# Side-chain replacements in a minibinder for a YlbF family regulator

The starting design is a helical minibinder of 65 residues that lays its first two helices against a helical surface of its target, a bacterial YlbF family regulator.

Target sequence: MDIIKMAREMGKEIQKSEIYANLNAAKKNNDEDEQLQDLIGQFNLKRIAINNQINDNQKHDEDEMRKLDSELKEIYNKILTNENMAAYNDAKNAMDDLMNQVSTILMHSVNGADPETCPSKQESGCSGSCSSCSGCH

Starting binder sequence: QRFSASEDIRAFLQFLASAARRSGDGSPESLRRLFRQAEVFFRYIFPGEDFEEDFRIAKREFLRQ

Folding the sequences together gives this model.
């Protein structure tokens, strides 16, 4: 089995995993949470209002900018404490942890380590070797 | 618009880092968690946008990597 075909088979196994099912369920719960979607709409409107103030070359109202910035923070905090958003964050982190483990094994294998025994958890530093890696741009 | 999404992300991450330090929770581990939460949120609300480079640059700047 060539390397690309093996990667396609790994993709199929990912889609069968509980991690993948949990992430999809959490995304659906976010999408269907009307309160959360309203907060996200408010966040986007506030962000646009802040950008419009910055783009105006006329004198800015510094008190209005601070008020807008404070309101954006309050909305963001409400979003992060929403139960569905918190569950989505956890599910996304679990998926990213899985992908990091796969990438770590592949990185060690490219560097000559035994794929069956090399570490699956990266402690740090992978980003520092990125001149030609797909993980570096 | 004149300002890119990357500038918005950088400014917002600077805001989060400053707030964390004022509350006494500005450790590298706590900042990494805050930036991770922000990244997950931005990717959720802006599907199809690629923020990976923007977040990597911001993490390097604030986490002393």
């Amino acid at each position: 089995m060539d390397i690309i075909k093996m990667a396609r088979e790994m993709g199929k196994e990912i889609q069968k995993s509980e991690i993948y099912a949990n992430l999809n369920a959490a995304k659906k719960n976010n999408d269907e949470d009307e309160q959360l979607q309203d907060l996200i709409g408010q966040f986007n409107l506030k962000r646009i209002a802040i950008n419009n103030q910055i783009n105006d070359n006329q004198k800015h109202d510094e008190d209005e900018m601070r008020k807008l910035d404070s309101e954006l923070k309050e909305i963001y905090n409400k979003i992060l404490t929403n139960e569905n958003m918190a569950a989505y964050n956890d599910a996304k982190n679990a998926m990213d942890d899985l992908m990091n483990q796969v990438s770590t094994i592949l990185m060690h294998s490219v560097n000559g380590a035994d794929p069956e025994t090399c570490p699956s958890k990266q402690e740090s530093g992978c980003s520092g070797s990125c001149s030609s890696c797909s993980g570096c741009h | 618009q004149r300002f890119s999404a990357s500038e918005d992300i950088r400014a917002f991450l600077q805001f989060l880092a400053s707030a964390a330090r004022r509350s006494g929770d500005g450790s590298p581990e706590s900042l990494r968690r805050l930036f991770r939460q922000a990244e997950v949120f931005f990717r959720y609300i802006f599907p199809g946008e690629d923020f990976e480079e923007d977040f990597r640059i911001a993490k390097r700047e604030f986490l002393r990597q």

From helix 1, binder Phe12 rests on target Phe43, Leu72 and Tyr76. From helix 2, binder Phe41, Phe42 and Ile45 also gather around target Phe43. Polar links run from binder Asp8, Arg36 and Tyr44 to the surrounding surface. Every structure and effect described here comes from computational prediction, not from measurement.

## F15L

What happens when leucine replaces Phe15 in the binder's first helix? The predicted effect is positive, and F15L is carried forward. The phenylalanine lies against target Asp69 and Lys73, whereas leucine meets Asp69 and Leu72, and binder Ala19 now reaches Lys73. The smaller side chain may let the helix settle more comfortably, although binder Asp8 loses its hydrogen bond to target Asn51.

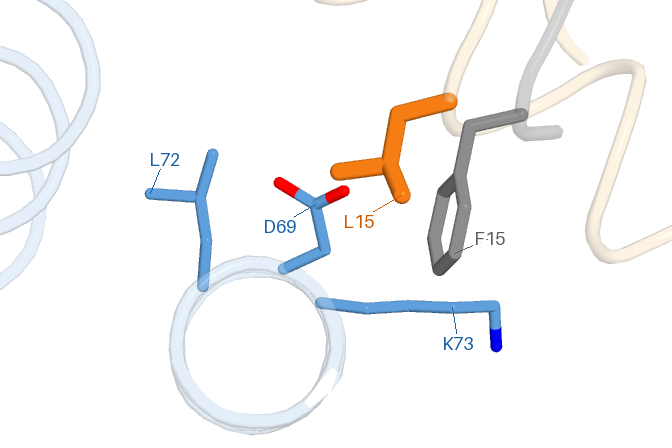
F15L, with the old side chain in gray, the new one in orange, and target Asp69, Leu72 and Lys73 in blue. In every panel, a dashed line is a polar contact in that particular model; only those that persist from model to model count as bonds in the text.

## Y44R

How does the design fare with arginine for Tyr44 in helix 2? The predicted effect is strongly negative, so tyrosine stays. Its ring sits against target Asn30, Ile40 and Tyr88, and it hydrogen-bonds to Asp31 and Gln37. With arginine, the binder cannot be placed reliably. A flexible, charged chain is probably a poor substitute for a flat ring with a polar tip.

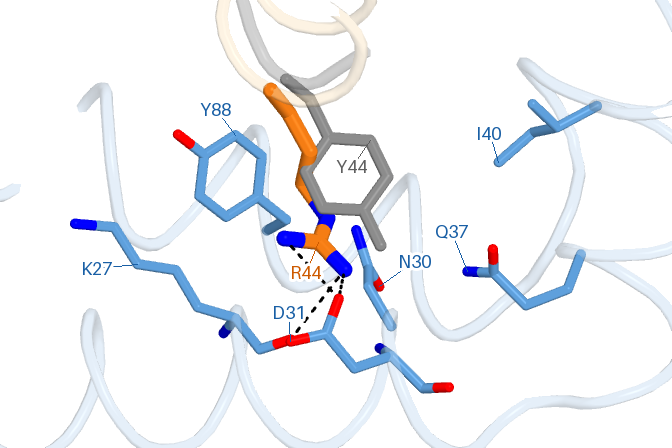
Y44R among target Asn30, Asp31, Gln37, Ile40 and Tyr88.

## D8E

What comes of lengthening Asp8 in helix 1 to glutamate? This replacement has a positive predicted effect and joins the running best. Both acids form a salt bridge with target Arg47, but glutamate also touches Asn51 and restores the hydrogen bond to it. The extra methylene plausibly supplies the reach for both partners. Elsewhere, binder Arg43 now lies near the similarly charged target Lys92.

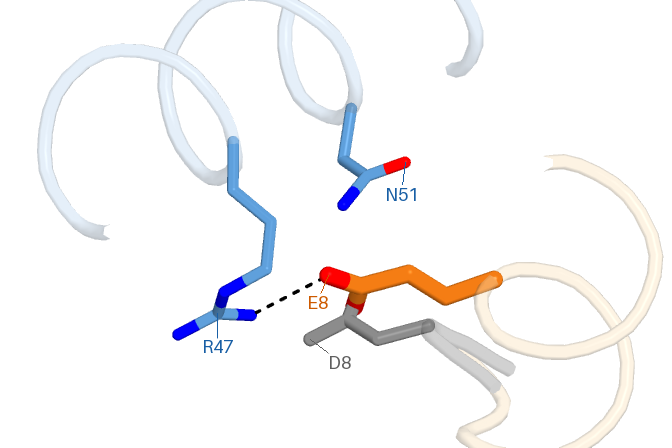
D8E beside target Arg47 and Asn51.

## Q37W, F41Y and F46Y

Suppose helix 2 takes Q37W and F41Y, and the following loop takes F46Y: what results? The predicted effect is strongly negative, and all three are dropped. Beforehand, binder Gln37 touches target Leu80, binder Phe46 touches Arg47, and binder Phe41 nestles among Ile40, Phe43, Tyr76, Ile79 and Met85. Afterward, no dependable complex emerges. Burying a hydroxyl in that greasy pocket could be costly, as could tryptophan's bulk, but no replacement can be singled out.

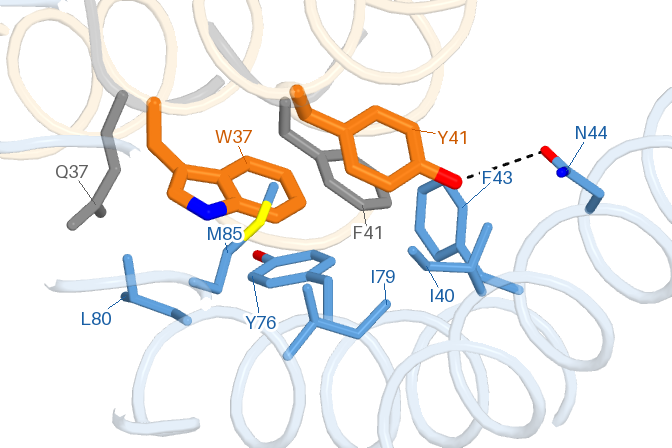
F41Y and Q37W with target Ile40, Phe43, Tyr76, Ile79, Leu80 and Met85.

## F12Y, L15I and R43F

What do F12Y and L15I in helix 1 do alongside R43F in helix 2? Together they have a large negative predicted effect, and the running best stands. Binder Tyr12 keeps the contacts with target Phe43, Leu72 and Tyr76, and Ile15 still meets Asp69. The binder's new phenylalanine rests on target Lys92, removing a close pair of positive charges. These contacts do not explain the loss.

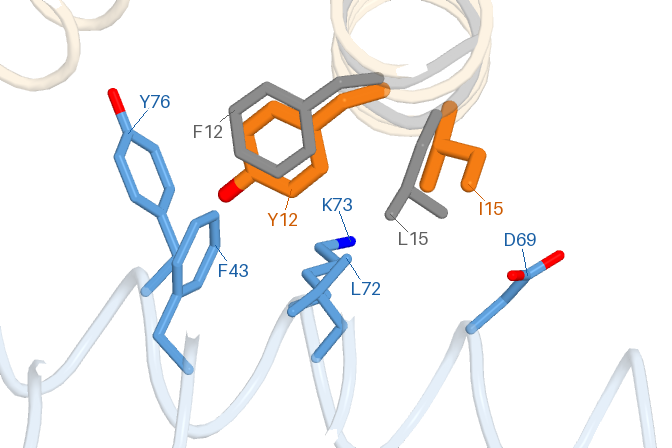
F12Y and L15I near target Phe43, Asp69, Leu72, Lys73 and Tyr76.

## F42N

Where does asparagine in place of Phe42 in helix 2 leave the design? Far behind the running best: the predicted effect is strongly negative, and the replacement is discarded. The original ring leans on target Phe43, while the asparagine variant has no trustworthy docked position. A small polar amide probably cannot cover this hydrophobic surface.

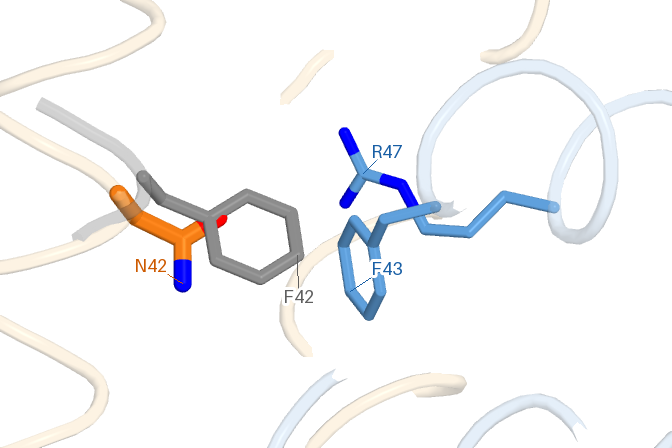
F42N beside target Phe43 and Arg47.

## R2P, S4P, V40N and F42Y

How do R2P and S4P in the opening loop combine with V40N and F42Y in helix 2? Their predicted effect is positive, and all four are kept. Binder Arg2 and Ser4 have no lasting target contacts. Pro2, by contrast, rests on target Ile48 and hydrogen-bonds through its backbone to Arg47, which Pro4 just grazes.

Binder Val40 lies against target Tyr88, Asn89 and Lys92, whereas Asn40 keeps the Lys92 contact and hydrogen-bonds to Asn89 and Asn93. Binder Tyr42 preserves the ring contact with target Phe43. A stiffer loop and an amide matched to polar neighbors may both help, but their shares cannot be separated.

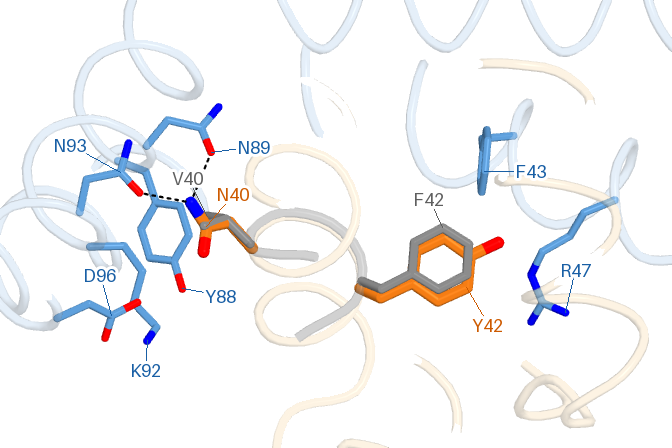
V40N and F42Y with target Phe43, Asn89, Lys92 and Asn93.

## Q1K, P2E, L15I and F41W

What follows from Q1K and P2E in the opening loop, L15I in helix 1 and F41W in helix 2? The set is negative in predicted effect and is not adopted. The loop lets go of target Asn44, Arg47 and Ile48. Binder Ile15 still touches target Asp69, and Trp41 meets the same pocket residues as phenylalanine. The detached loop is a plausible cause, though the larger ring or isoleucine's branching near the backbone may contribute.

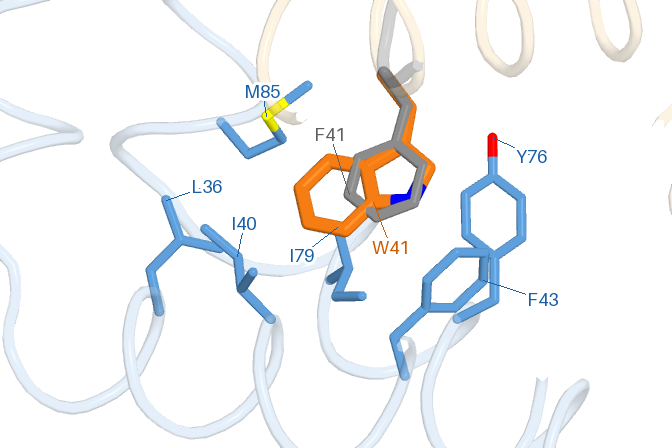
F41W among target Ile40, Phe43, Tyr76, Ile79 and Met85.

## Q1P, R43E and F62I

How does the binder respond to Q1P at its tip, R43E in helix 2 and F62I in helix 3? The predicted effect is positive, making this design the running best. Binder Arg43 has no stable partner at this stage, while Glu43 forms a salt bridge with target Lys92. Pro1 trades glutamine's contact with target Asn44 for a light touch on Ile48, and position 62 stays off the interface. The new charge pair is an appealing explanation, but it is not tested alone.

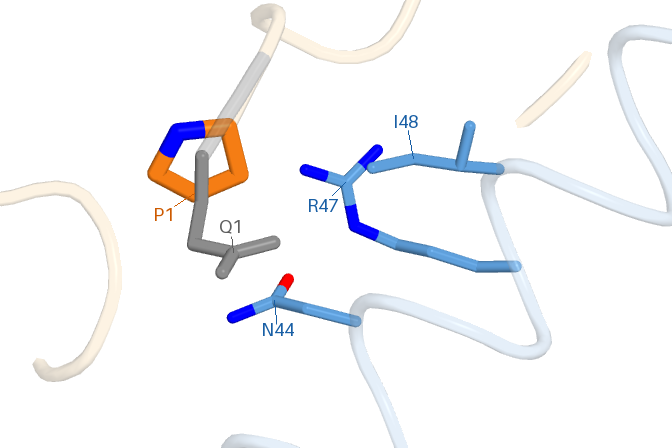
Q1P near target Asn44, Arg47 and Ile48.

## G48E

What does glutamate do in place of Gly48, in the loop after helix 2? The predicted effect is neutral, and glycine is retained. Neither residue keeps contact with the target, so the added charge presumably finds nothing to pair with.

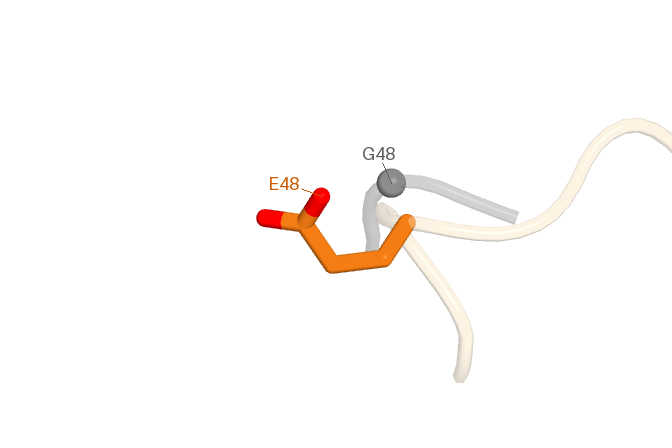
G48E, with no target residue near enough to be drawn.

## A19D, E29A and R36K

What is the result of A19D in helix 1 with E29A and R36K in helix 2? There is essentially no predicted effect, so none is kept. Binder Asp19 adds a salt bridge to alanine's contact with target Lys73, which Leu15 now touches too. Position 29 remains out of contact.

Binder Arg36 hydrogen-bonds to the side chain and backbone of target Asn93 and pairs with Asp97. Lysine loses the backbone bond, pairs with Asp96 instead and approaches the positive Lys92. Gains and losses might cancel, or each might be small.

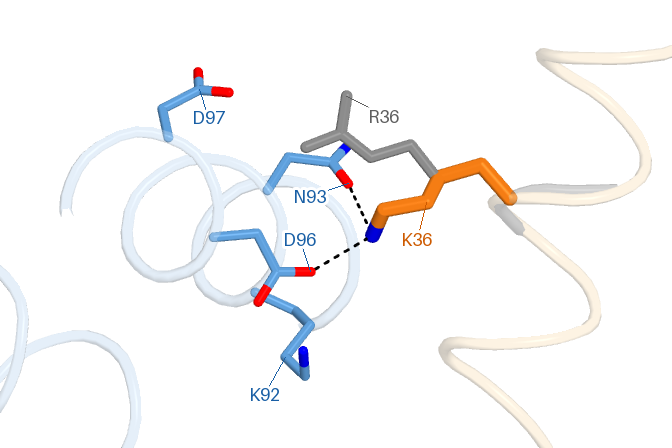
R36K beside target Lys92, Asn93, Asp96 and Asp97.

## F12M, Q37T and Y44I

How do F12M in helix 1 and Q37T and Y44I in helix 2 perform? The predicted effect is negative, and the running best is unchanged. Binder Met12 keeps phenylalanine's partners, and Thr37 settles on target Leu80, which glutamine only brushes. Binder Ile44 touches target Met85 and Tyr88 but lacks tyrosine's hydrogen bonds to Asp31 and Gln37.

Nearby, binder Glu43 gains a hydrogen bond to target Tyr88, but binder Ala38, Phe41 and Tyr42 lose their respective links to target Tyr76, Ile40 and Phe43. Removing the tyrosine may unseat helix 2, although the other replacements could share the blame.

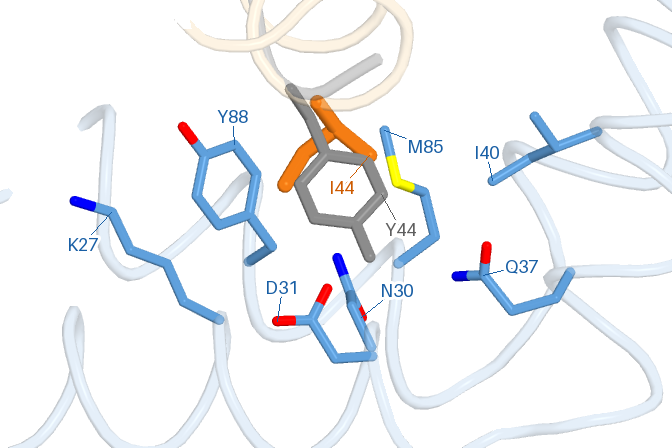
Y44I among target Asp31, Gln37, Ile40, Met85 and Tyr88.

## A19D

What does A19D in helix 1 do by itself? Its predicted effect is neutral, and alanine stays. Aspartate again turns a simple contact with target Lys73 into a salt bridge, and binder Leu15 touches that lysine. However, binder Arg22 also comes near it. That repulsion, or the cost of stripping water from the charges, may offset the new pair.

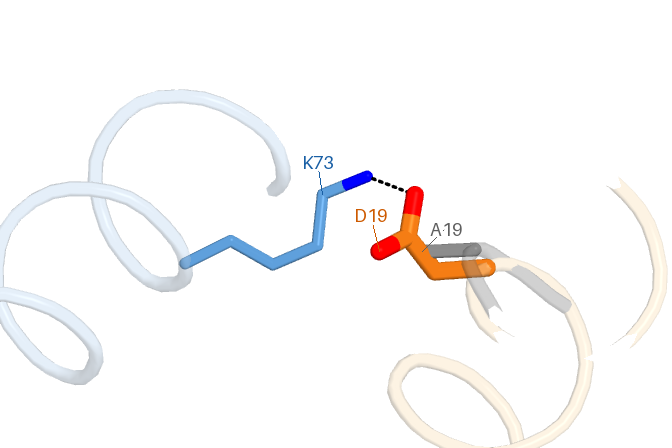
A19D next to target Lys73.

## R36K

And R36K in helix 2, taken alone? The design comes out level with the running best in the prediction, so arginine remains. Lysine again exchanges target Asp97 for Asp96, keeps a hydrogen bond to Asn93 and nears Lys92. This acidic patch seems to accept either positive side chain.

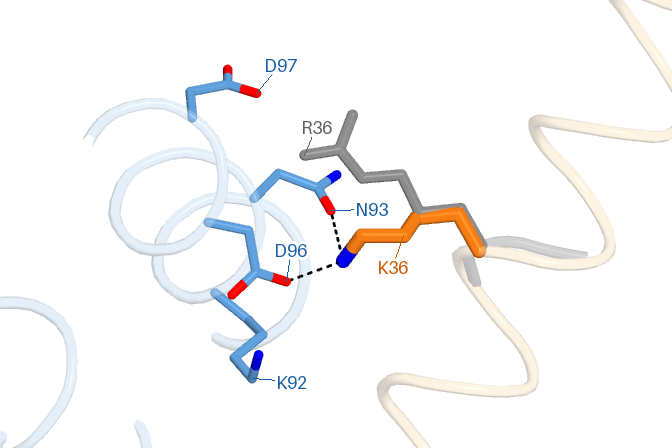
R36K with target Lys92, Asn93, Asp96 and Asp97.

## S23R

What if arginine replaces Ser23 in helix 1? The predicted effect is negligible, and S23R is left out. Neither side chain engages the target consistently, which probably explains the result. Binder Leu15 gains a contact with target Lys73 while binder Arg22 brings a like charge near it, with no evident net benefit.

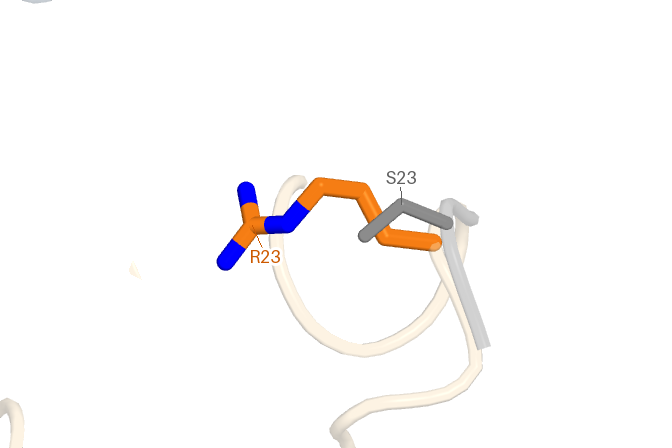
S23R, with no target residue close enough to show.

## R36K, Q37P and I45L

How does helix 2 take R36K, Q37P and I45L together? The predicted effect is neutral, and none is carried forward. Binder Lys36 pairs with target Asp96 instead of Asp97, Pro37 rests on Leu80, and Leu45 covers Ile40 and Phe43 as isoleucine does. Proline often disturbs helices, but here the largely equivalent contacts seem to preserve the fit.

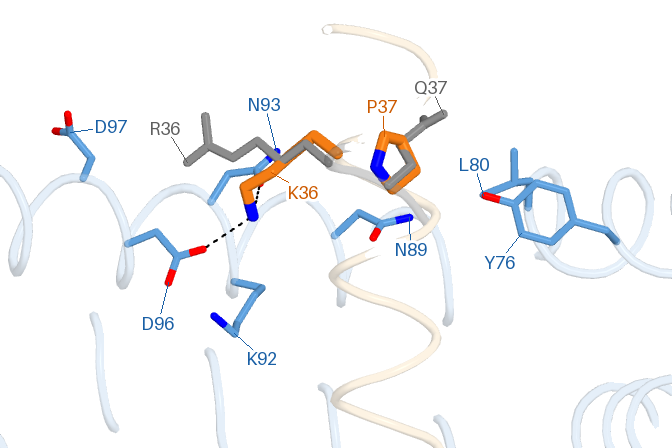
R36K and Q37P near target Leu80, Lys92, Asn93, Asp96 and Asp97.

## A19D, L34I and R36K

What happens when A19D in helix 1 accompanies L34I and R36K in helix 2? The combination is neutral in predicted effect, and the running best holds. Binder Asp19 and Lys36 repeat their salt bridges with target Lys73 and Asp96. Binder Ile34, like leucine, only skims target Tyr76, so it probably adds little to two individually neutral replacements.

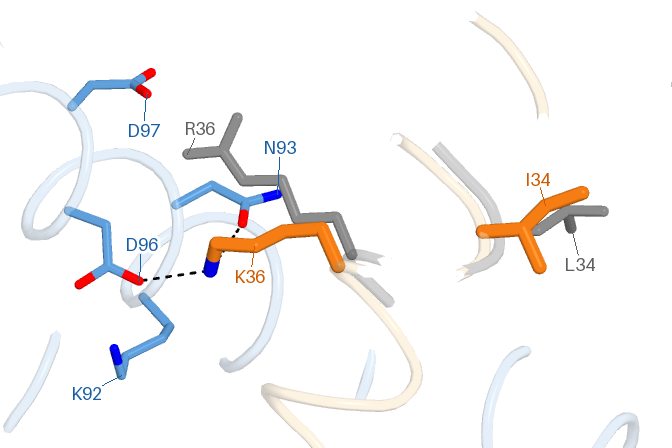
R36K and L34I, shown with target Lys92, Asn93, Asp96 and Asp97.

## The resulting binder and what the target favors

The best design overall carries Q1P, R2P, S4P, D8E, F15L, V40N, F42Y, R43E and F62I. Relative to the start, the predicted effect is strongly positive, and the interface is modelled with confidence.

Final binder sequence: PPFPASEEIRAFLQLLASAARRSGDGSPESLRRLFRQAENFYEYIFPGEDFEEDFRIAKREILRQ

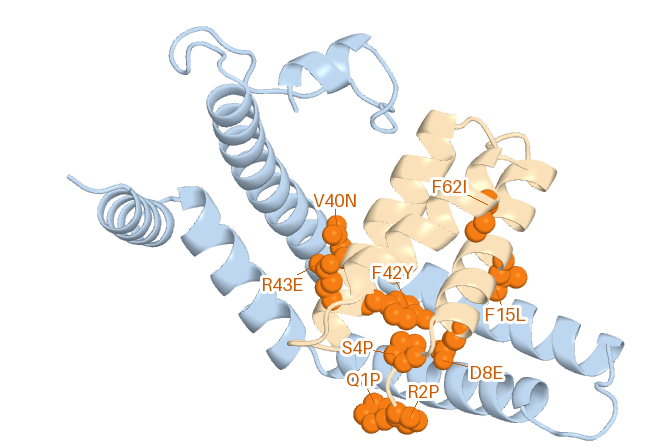
The whole final complex, with the target in pale blue, the binder in pale orange and side chains that differ from the start as orange spheres.

The predictions favor a hydrophobic center, with binder Phe12, Leu16, Phe41, Ile45 and an aromatic ring at position 42 covering the surface around target Ile40, Phe43 and Tyr76. Beside it, they favor tyrosine at binder position 44, which offers both packing and hydrogen bonds, and leucine over phenylalanine at 15.

Around the rim, the favored design complements the target's polar groups. Binder Glu8 pairs with target Arg47, which Pro2 and Phe46 also engage, and either arginine or lysine at 36 suits the Asp96 and Asp97 patch. Binder Asn40 bonds to target Asn89 and Asn93, and Glu43 to Lys92, though these two and Pro2 are supported only as members of groups.

The predictions argue against arginine at binder position 44 and asparagine at 42. Altering Phe12 or Phe41, or placing isoleucine at 15 or 44, also deserves caution, with less certainty because those replacements never appear alone. Adding the tested charges at 19, 23 or 48 brings no predicted gain, even where a new salt bridge forms.